The starting design was a 119-residue nanobody modelled against an integrase DNA-binding domain-containing protein from Xanthomonadaceae.

Target sequence: MLTDTKLRSLKPRASVYRMADCTGLAIEVRPTGSKQWRCRYRFAGKANMAALGEYPSMSLQQARAERDRLRALLKGG

Starting nanobody: EVQLQESGGGLVQAGGSLRLSCAASGRTSSIDDMGWFRQAPGKEREFVAEINWDDGSTYYADSVKGRFTISRDNAKNTVYLQMNSLKPEDTAVYYCAALVVRYRPGLYWGQGTQVTVSS

Backbone model:
């Protein structure tokens, strides 16, 4: 699971990398240093991944909330 | 907000073809996936076809593979369903759906268009 301390400590690398939180949510760190929330989801049986928003403007708490909203829409929908 | 409008439904004989259209309006730049679902009388709504908006990859229900083709026109924010070799079993109300993931996730549905395949 991610923490705010861990998120602030993540440094850019030569290539893009991801660090998992839980339940399909991860932070993507690009070589530019930008940090983007990514979420895996399944739509109509097909697994996909998309951006939720950018850290730190979207906090860890907000990203988890939007991940949960997405999961509820697809489960109920 | 995303609004969806289906068109192109109608009556067709078995073996015939129809092309459905779904025009998206509103926050269309945020759409991640679009797809088609259908519901026959007395049955649950079922998946038909999906297209990913970024890479254009497609996915089909087994019952329509080889007969139906989903495609898109990004300039018009429109998705199409080309239905060939139609069967009476394809008779249903067809619904367009759009999924937005980024920022505020949302799942949006059109009103449906009737497709009737006569034998």

Residues are numbered sequentially along each chain, not by an antibody scheme. All structures here were computed, and every effect on binding is a judgement drawn from the predicted interface, not a measurement.

The nanobody sat across the target's strands and a neighbouring helix. Its F37, E50, L99 and L107 gathered around target F43, while its D33 packed there too and hydrogen-bonded to target Y41. Binder F47, S57 and Y59 met the target's turn from A44 to K46. In CDR3, V101 lay on target Y41, A50 and L70, Y103 paired backbone to backbone with target L52, and R104 and P105 rested against the helix around target R69.

Each mutant carried one mutation and was compared with the template, meaning the best design so far.

## Mutant 1: R102L

R102L, in CDR3, was predicted to be severely damaging. The arginine had only grazed target A51 and L52, yet with leucine the nanobody could no longer be placed reliably on the target. Such light contacts do not explain so large an effect, although the swap did remove both charge and reach. The starting design remained the template.

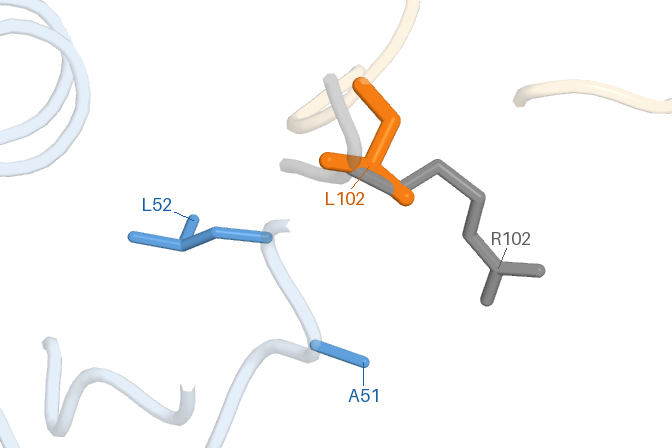
Close-up of R102L near target A51 and L52, with the old side chain in gray, the new one in orange and target residues in blue. Only one of the repeated predictions is pictured each time, with dashes for its possible hydrogen bonds; only those that persist from model to model count as bonds in the text.

## Mutant 2: G106Y

G106Y was predicted to strengthen binding, and this mutant became the template. The CDR3 glycine had brushed target L73, and the tyrosine made only glancing contact with L73 and R69.

The clearer changes lay elsewhere. Binder D33 gained a hydrogen bond to target N48, binder R102 formed a salt bridge with target E54, and binder P105 traded its packing on target R69 for packing on L52. Replacing a flexible glycine may have settled the loop into a better fit.

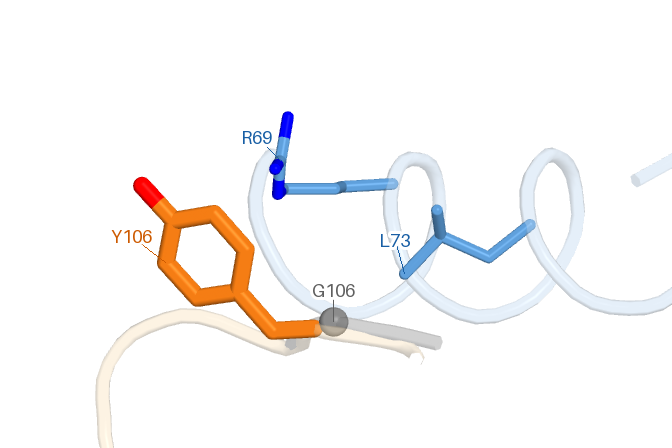
G106Y beside target R69 and L73.

## Mutant 3: D33N

In CDR1, D33N was predicted to be advantageous. Like the aspartate, the asparagine hydrogen-bonded to target Y41 and N48 and packed on Y41 and F43, so the contacts alone do not account for the gain. One possibility is that a neutral amide costs less than a charged carboxylate to shield from water beside aromatic rings. N33 joined Y106 in the template.

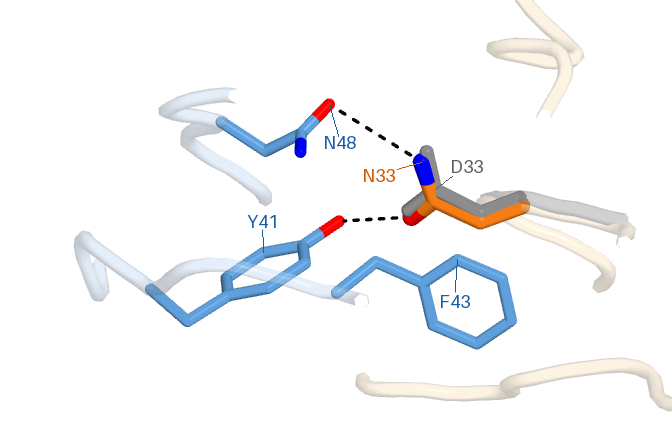
D33N with target Y41, F43 and N48.

## Mutant 4: P105Y

P105Y was predicted to weaken binding sharply and was dropped. The CDR3 proline had nestled among target L52, E66 and L70, with its backbone hydrogen-bonded to R69. The tyrosine mutant yielded no dependable model of the complex. Proline's compact ring and restricted backbone probably suited this spot between strand and helix, and tyrosine offered neither.

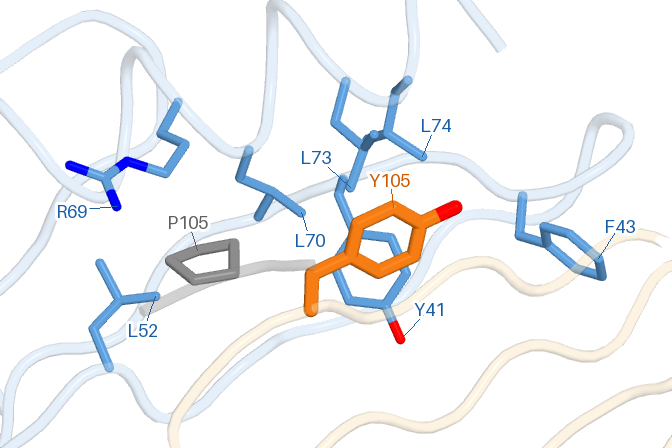
P105Y among target residues including L52, R69, L70 and L73.

## Mutant 5: R102V

For R102V, the prediction was much weaker binding, so the arginine stayed. In this template it formed a salt bridge with target E54, whereas valine just skimmed A51 and L52. Binder Y103 also lost a hydrogen bond to E54, and binder N33 lost its bond to target N48 and its packing on Y41. New packing of binder V101 on target L52 did not compensate. A short, nonpolar side chain seemed unable to secure this edge of the interface.

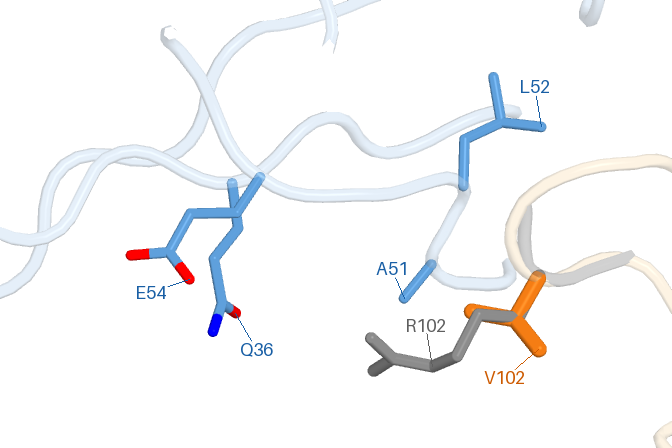
R102V near target A51, L52 and E54.

## Mutant 6: G35I

G35I, at the end of CDR1, was predicted to be highly damaging and was not kept. Isoleucine packed on target F43, which glycine had scarcely reached, and binder Y59 gained contact with target A44. However, binder N33 lost its packing on target Y41 and F43, and binder E50 lost a hydrogen bond to the backbone of A44. The glycine probably left room that the target's ring needed.

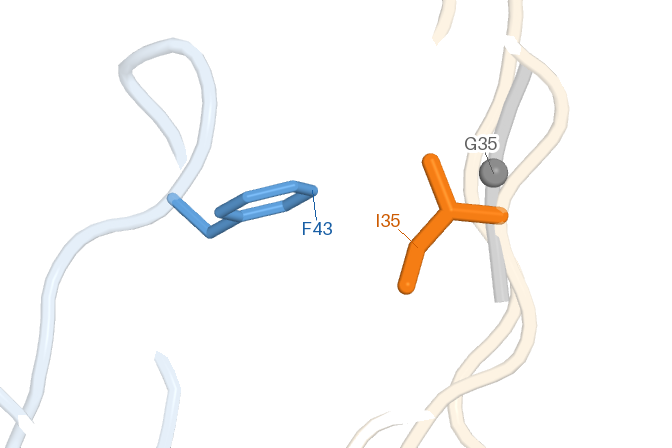
G35I next to target F43.

## Mutant 7: A97I

A97I, at the base of CDR3, was predicted to weaken binding greatly, leaving the template unchanged. Here too, isoleucine turned a faint contact with target F43 into direct packing, and binder Y59 picked up target A44. Meanwhile binder N33 came off target Y41, and binder E50 lost its hydrogen bonds to the backbone of A44 and G45. Together with G35I, this suggested that extra bulk beneath F43 disturbed how the target was seated.

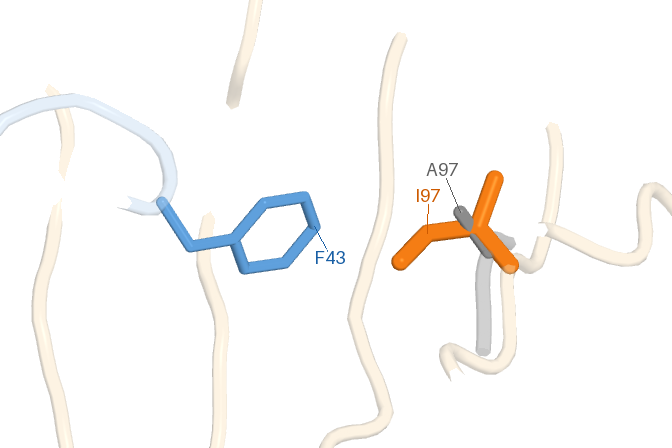
A97I next to target F43.

## Mutant 8: E50P

The CDR2 mutation E50P was predicted to strengthen binding and was carried forward. Glutamate had packed on target F43 and hydrogen-bonded to the backbone of A44 and G45. Proline gave up those bonds but packed on both F43 and A44. Framework residues closed in as well, with binder F37 reaching target A44 and binder F47 reaching G45, although binder N33 stopped packing on target Y41 and binder L107 on F43.

A compact, nonpolar residue may have let the target's turn sit closer without burying a charge. The result also suggested that losing the glutamate's hydrogen bonds had not by itself caused the poor predictions for G35I and A97I.

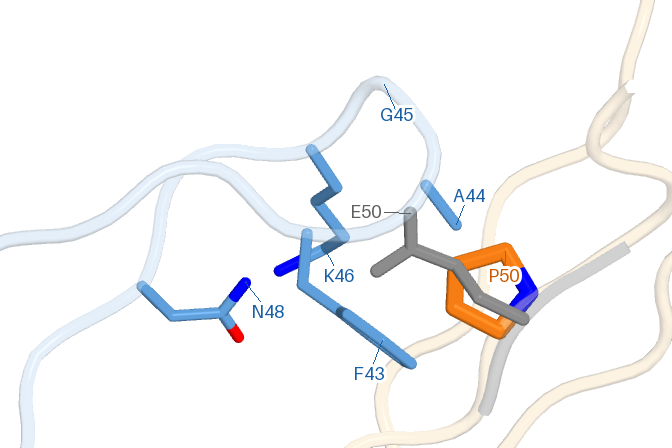
E50P against target F43, A44 and G45, with K46 and N48 nearby.

## Mutant 9: L99K

L99K was predicted to do major damage to binding and was set aside. This CDR3 leucine had packed on target Y41, F43, L70 and L74, a hydrophobic patch spanning strand and helix. With lysine, the prediction gave no trustworthy binding arrangement. The likely cause was a positive charge placed in nonpolar surroundings with no acidic partner.

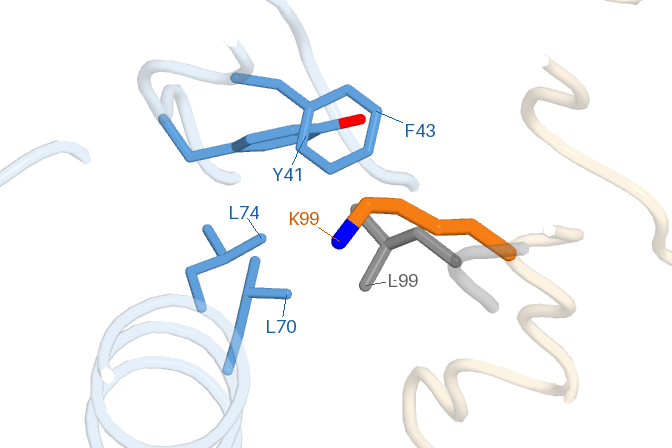
L99K amid target Y41, F43, L70 and L74.

## Mutant 10: S57D

S57D, in CDR2, was predicted to be tolerated, with essentially no change in binding. The serine's hydrogen bond to target K46 became a salt bridge. Charge pairs exposed to water often gain little over neutral hydrogen bonds, which may have been the case here. The template kept its serine.

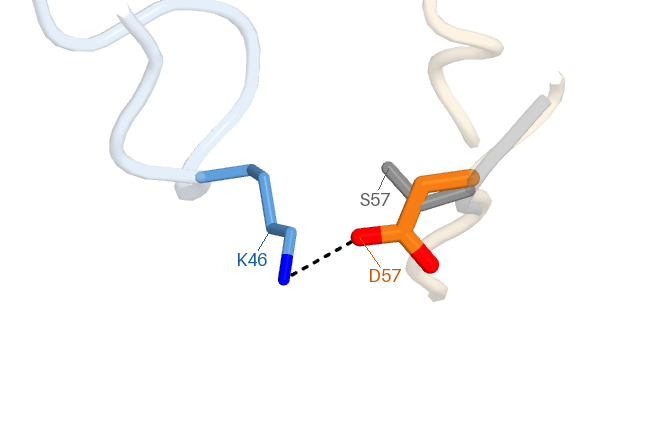
S57D facing target K46.

## Mutant 11: S57Q

With S57Q, predicted binding stayed about level, and the mutation was not adopted. Glutamine preserved the hydrogen bond to target K46 and added packing against it. Since serine, aspartate and glutamine fared alike, the lysine appeared to accept polar partners of different lengths and charges.

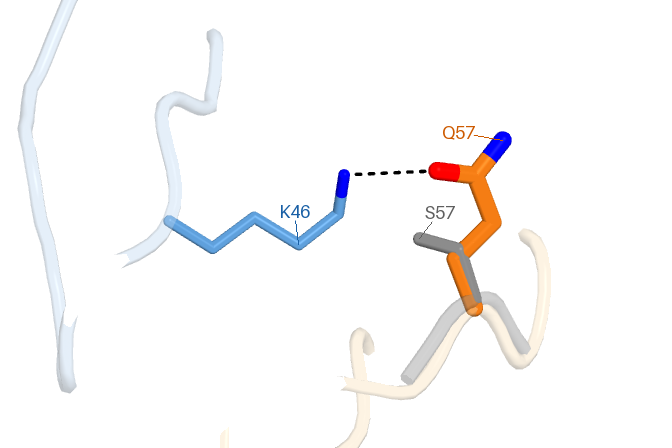
S57Q facing target K46.

## Mutant 12: R104G

R104G was predicted to weaken binding substantially, so R104 was retained. This CDR3 arginine had formed a salt bridge with target E66 and packed along R69, despite their like charges. Glycine offered only a backbone hydrogen bond to R69.

Binder Y103 lost its backbone pairing with target L52, binder L99 left target L70, and binder P105 shifted from target E66 to L73. Binder P50 gained packing on target K46, to little apparent benefit. The arginine side chain probably helped hold CDR3 in register.

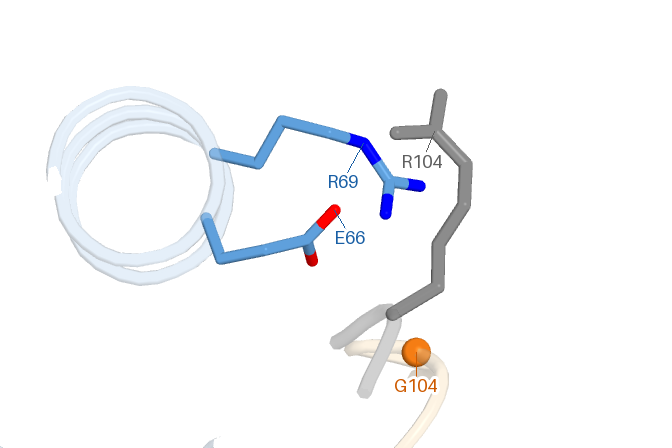
R104G beside target E66 and R69.

## Mutant 13: R102D

R102D was predicted to be very damaging and was discarded. The salt bridge with target E54 disappeared, and aspartate found no lasting partner. Binder L99 lost its packing on target F43 and L74, and binder V101 on Y41. Gains elsewhere, including a hydrogen bond from binder D32 to target Y41, did not offset this. Aspartate was presumably both too short and unsuitably charged to engage E54.

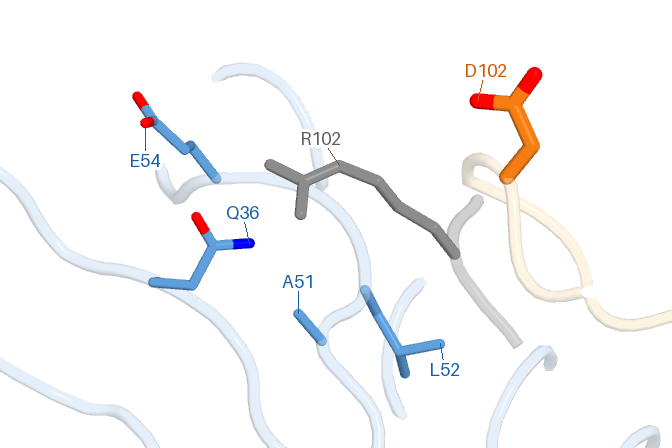
R102D near target A51, L52 and E54.

## Mutant 14: P105E

Introducing P105E was predicted to weaken binding considerably, and the proline stayed. Glutamate kept the backbone hydrogen bond to target R69 and the packing on L70, and even added a salt bridge with R69. But it no longer packed on target L52, and it brought a negative charge close to E66.

Binder Y103 lost its backbone pairing with L52, binder L99 its packing on L70, and binder N33 its bond to target N48. As with P105Y, the proline's shape and rigidity seemed hard to replace.

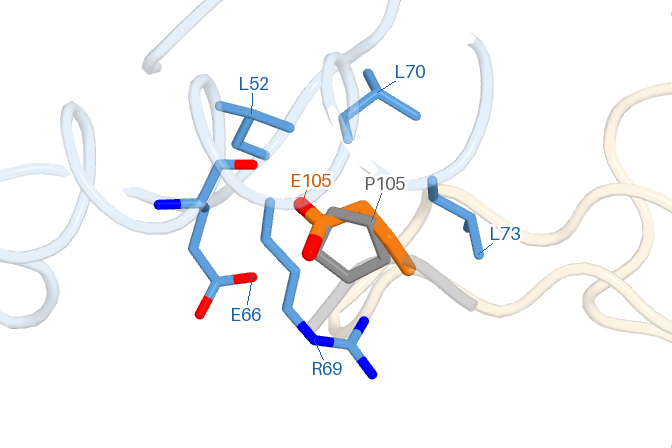
P105E among target L52, E66, R69, L70 and L73.

## Mutant 15: R104P

R104P was predicted to be strongly damaging and was not carried forward. Proline could not form the salt bridge with target E66 and made only marginal contact with R69. As with glycine, binder Y103 lost its backbone pairing with target L52 and binder L99 left L70. Binder N33 also lost its bond to target N48, while binder L107 regained packing on F43. Both a flexible and a rigid replacement fared poorly, pointing to the missing arginine side chain as the common cause.

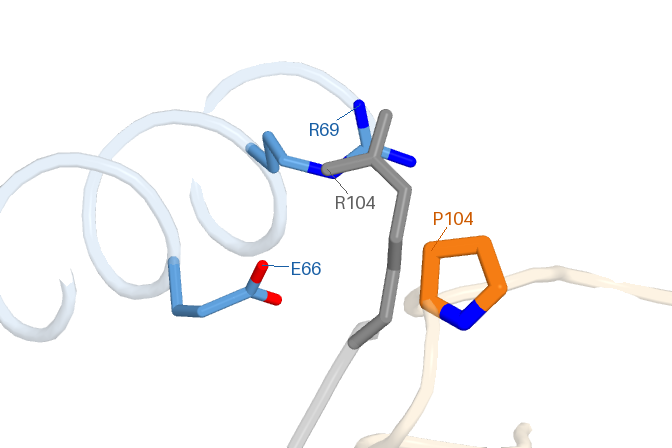
R104P beside target E66 and R69.

## Mutant 16: R102Y

R102Y was predicted to be tolerated, with no clear gain or loss, so the template kept its arginine. Tyrosine replaced the salt bridge with a hydrogen bond to target E54 and packed along A51, L52 and G53. A positive charge was therefore not essential in the models. What arginine and tyrosine shared, and leucine, valine and aspartate lacked, was a long reach ending in a hydrogen-bond donor.

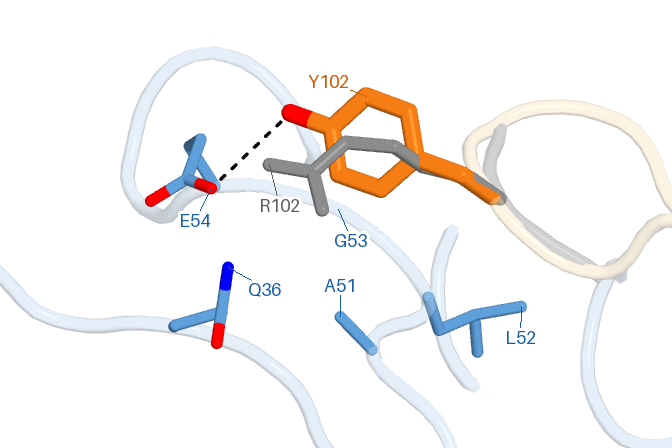
R102Y along target A51, L52, G53 and E54.

## Mutant 17: L107E

L107E, late in CDR3, was predicted to weaken binding drastically and was left out. In this template the leucine made only slight contact with target F43 and L73, yet the glutamate mutant had no well-defined position on the target. Those contacts explain little. The leucine may have sheltered the hydrophobic patch or supported the loop, roles that a charged residue would fill poorly.

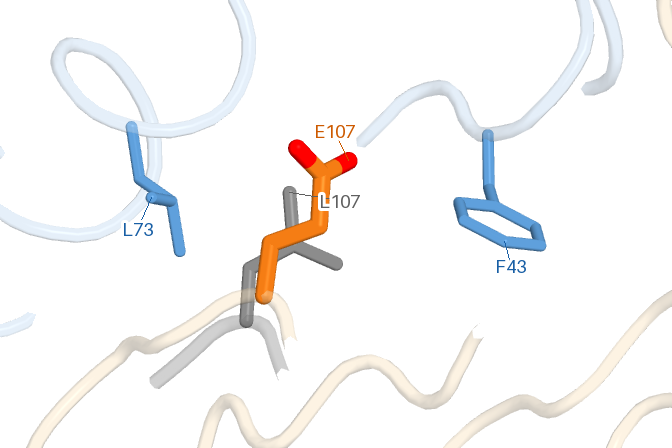
L107E near target F43 and L73.

## Mutant 18: V101M

V101M was predicted to be markedly damaging, and valine was retained. Methionine preserved the packing on target Y41, A50 and L70 and extended it to L52. Binder D32 gained a hydrogen bond to target Y41 and binder P50 packed on K46, but binder L99 lost its packing on F43. The contacts do not fully explain the size of the loss. The longer, more flexible side chain may have overfilled a space that valine fitted closely.

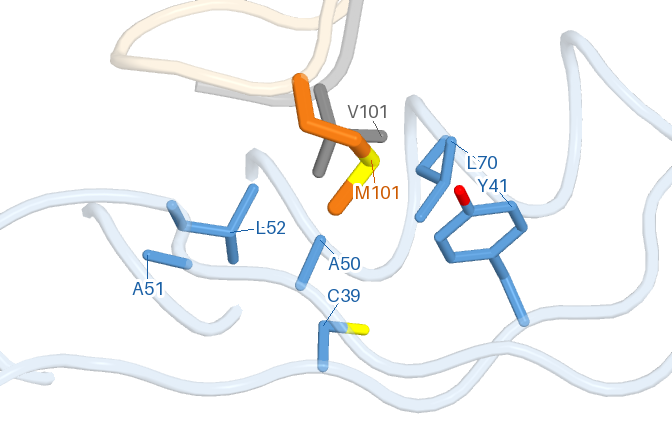
V101M among target residues including Y41, A50, L52 and L70.

## The resulting design

The best design overall was the template reached at mutant 8, carrying D33N, E50P and G106Y. It was predicted to bind much more strongly than the starting nanobody, and its interface was modelled with confidence.

Final nanobody: EVQLQESGGGLVQAGGSLRLSCAASGRTSSIDNMGWFRQAPGKEREFVAPINWDDGSTYYADSVKGRFTISRDNAKNTVYLQMNSLKPEDTAVYYCAALVVRYRPYLYWGQGTQVTVSS

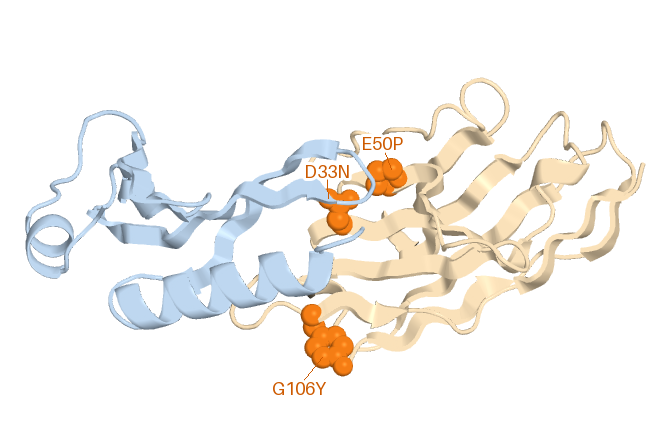
The whole final complex, with the target in pale blue, the nanobody in pale orange and the mutated side chains at 33, 50 and 106 as orange spheres.

## What the predictions favored

At the centre, the predictions favored a close nonpolar fit. Binder L99 and V101 covered the patch around target Y41, F43, L70 and L74, while binder F37, F47 and P50 cradled target F43 and the turn after it. Small residues at binder 35 and 97 appeared to leave room for F43, and neutral asparagine at 33 was preferred to aspartate for bonding to target Y41 and N48.

Along CDR3, they favored a long hydrogen-bond donor at 102 facing target E54, arginine at 104 facing target E66, proline at 105, and tyrosine over glycine at 106. The backbone pairing of binder Y103 with target L52 looked worth protecting. Binder 57 was more permissive, accepting each polar residue tried opposite target K46.

The predictions argued against charge at binder 99 or 107, extra bulk at 35, 97 or 101, short or purely nonpolar side chains at 102, and removing R104 or P105. An added contact or salt bridge was no assurance of better predicted binding, especially when neighbouring residues lost their hold on the target.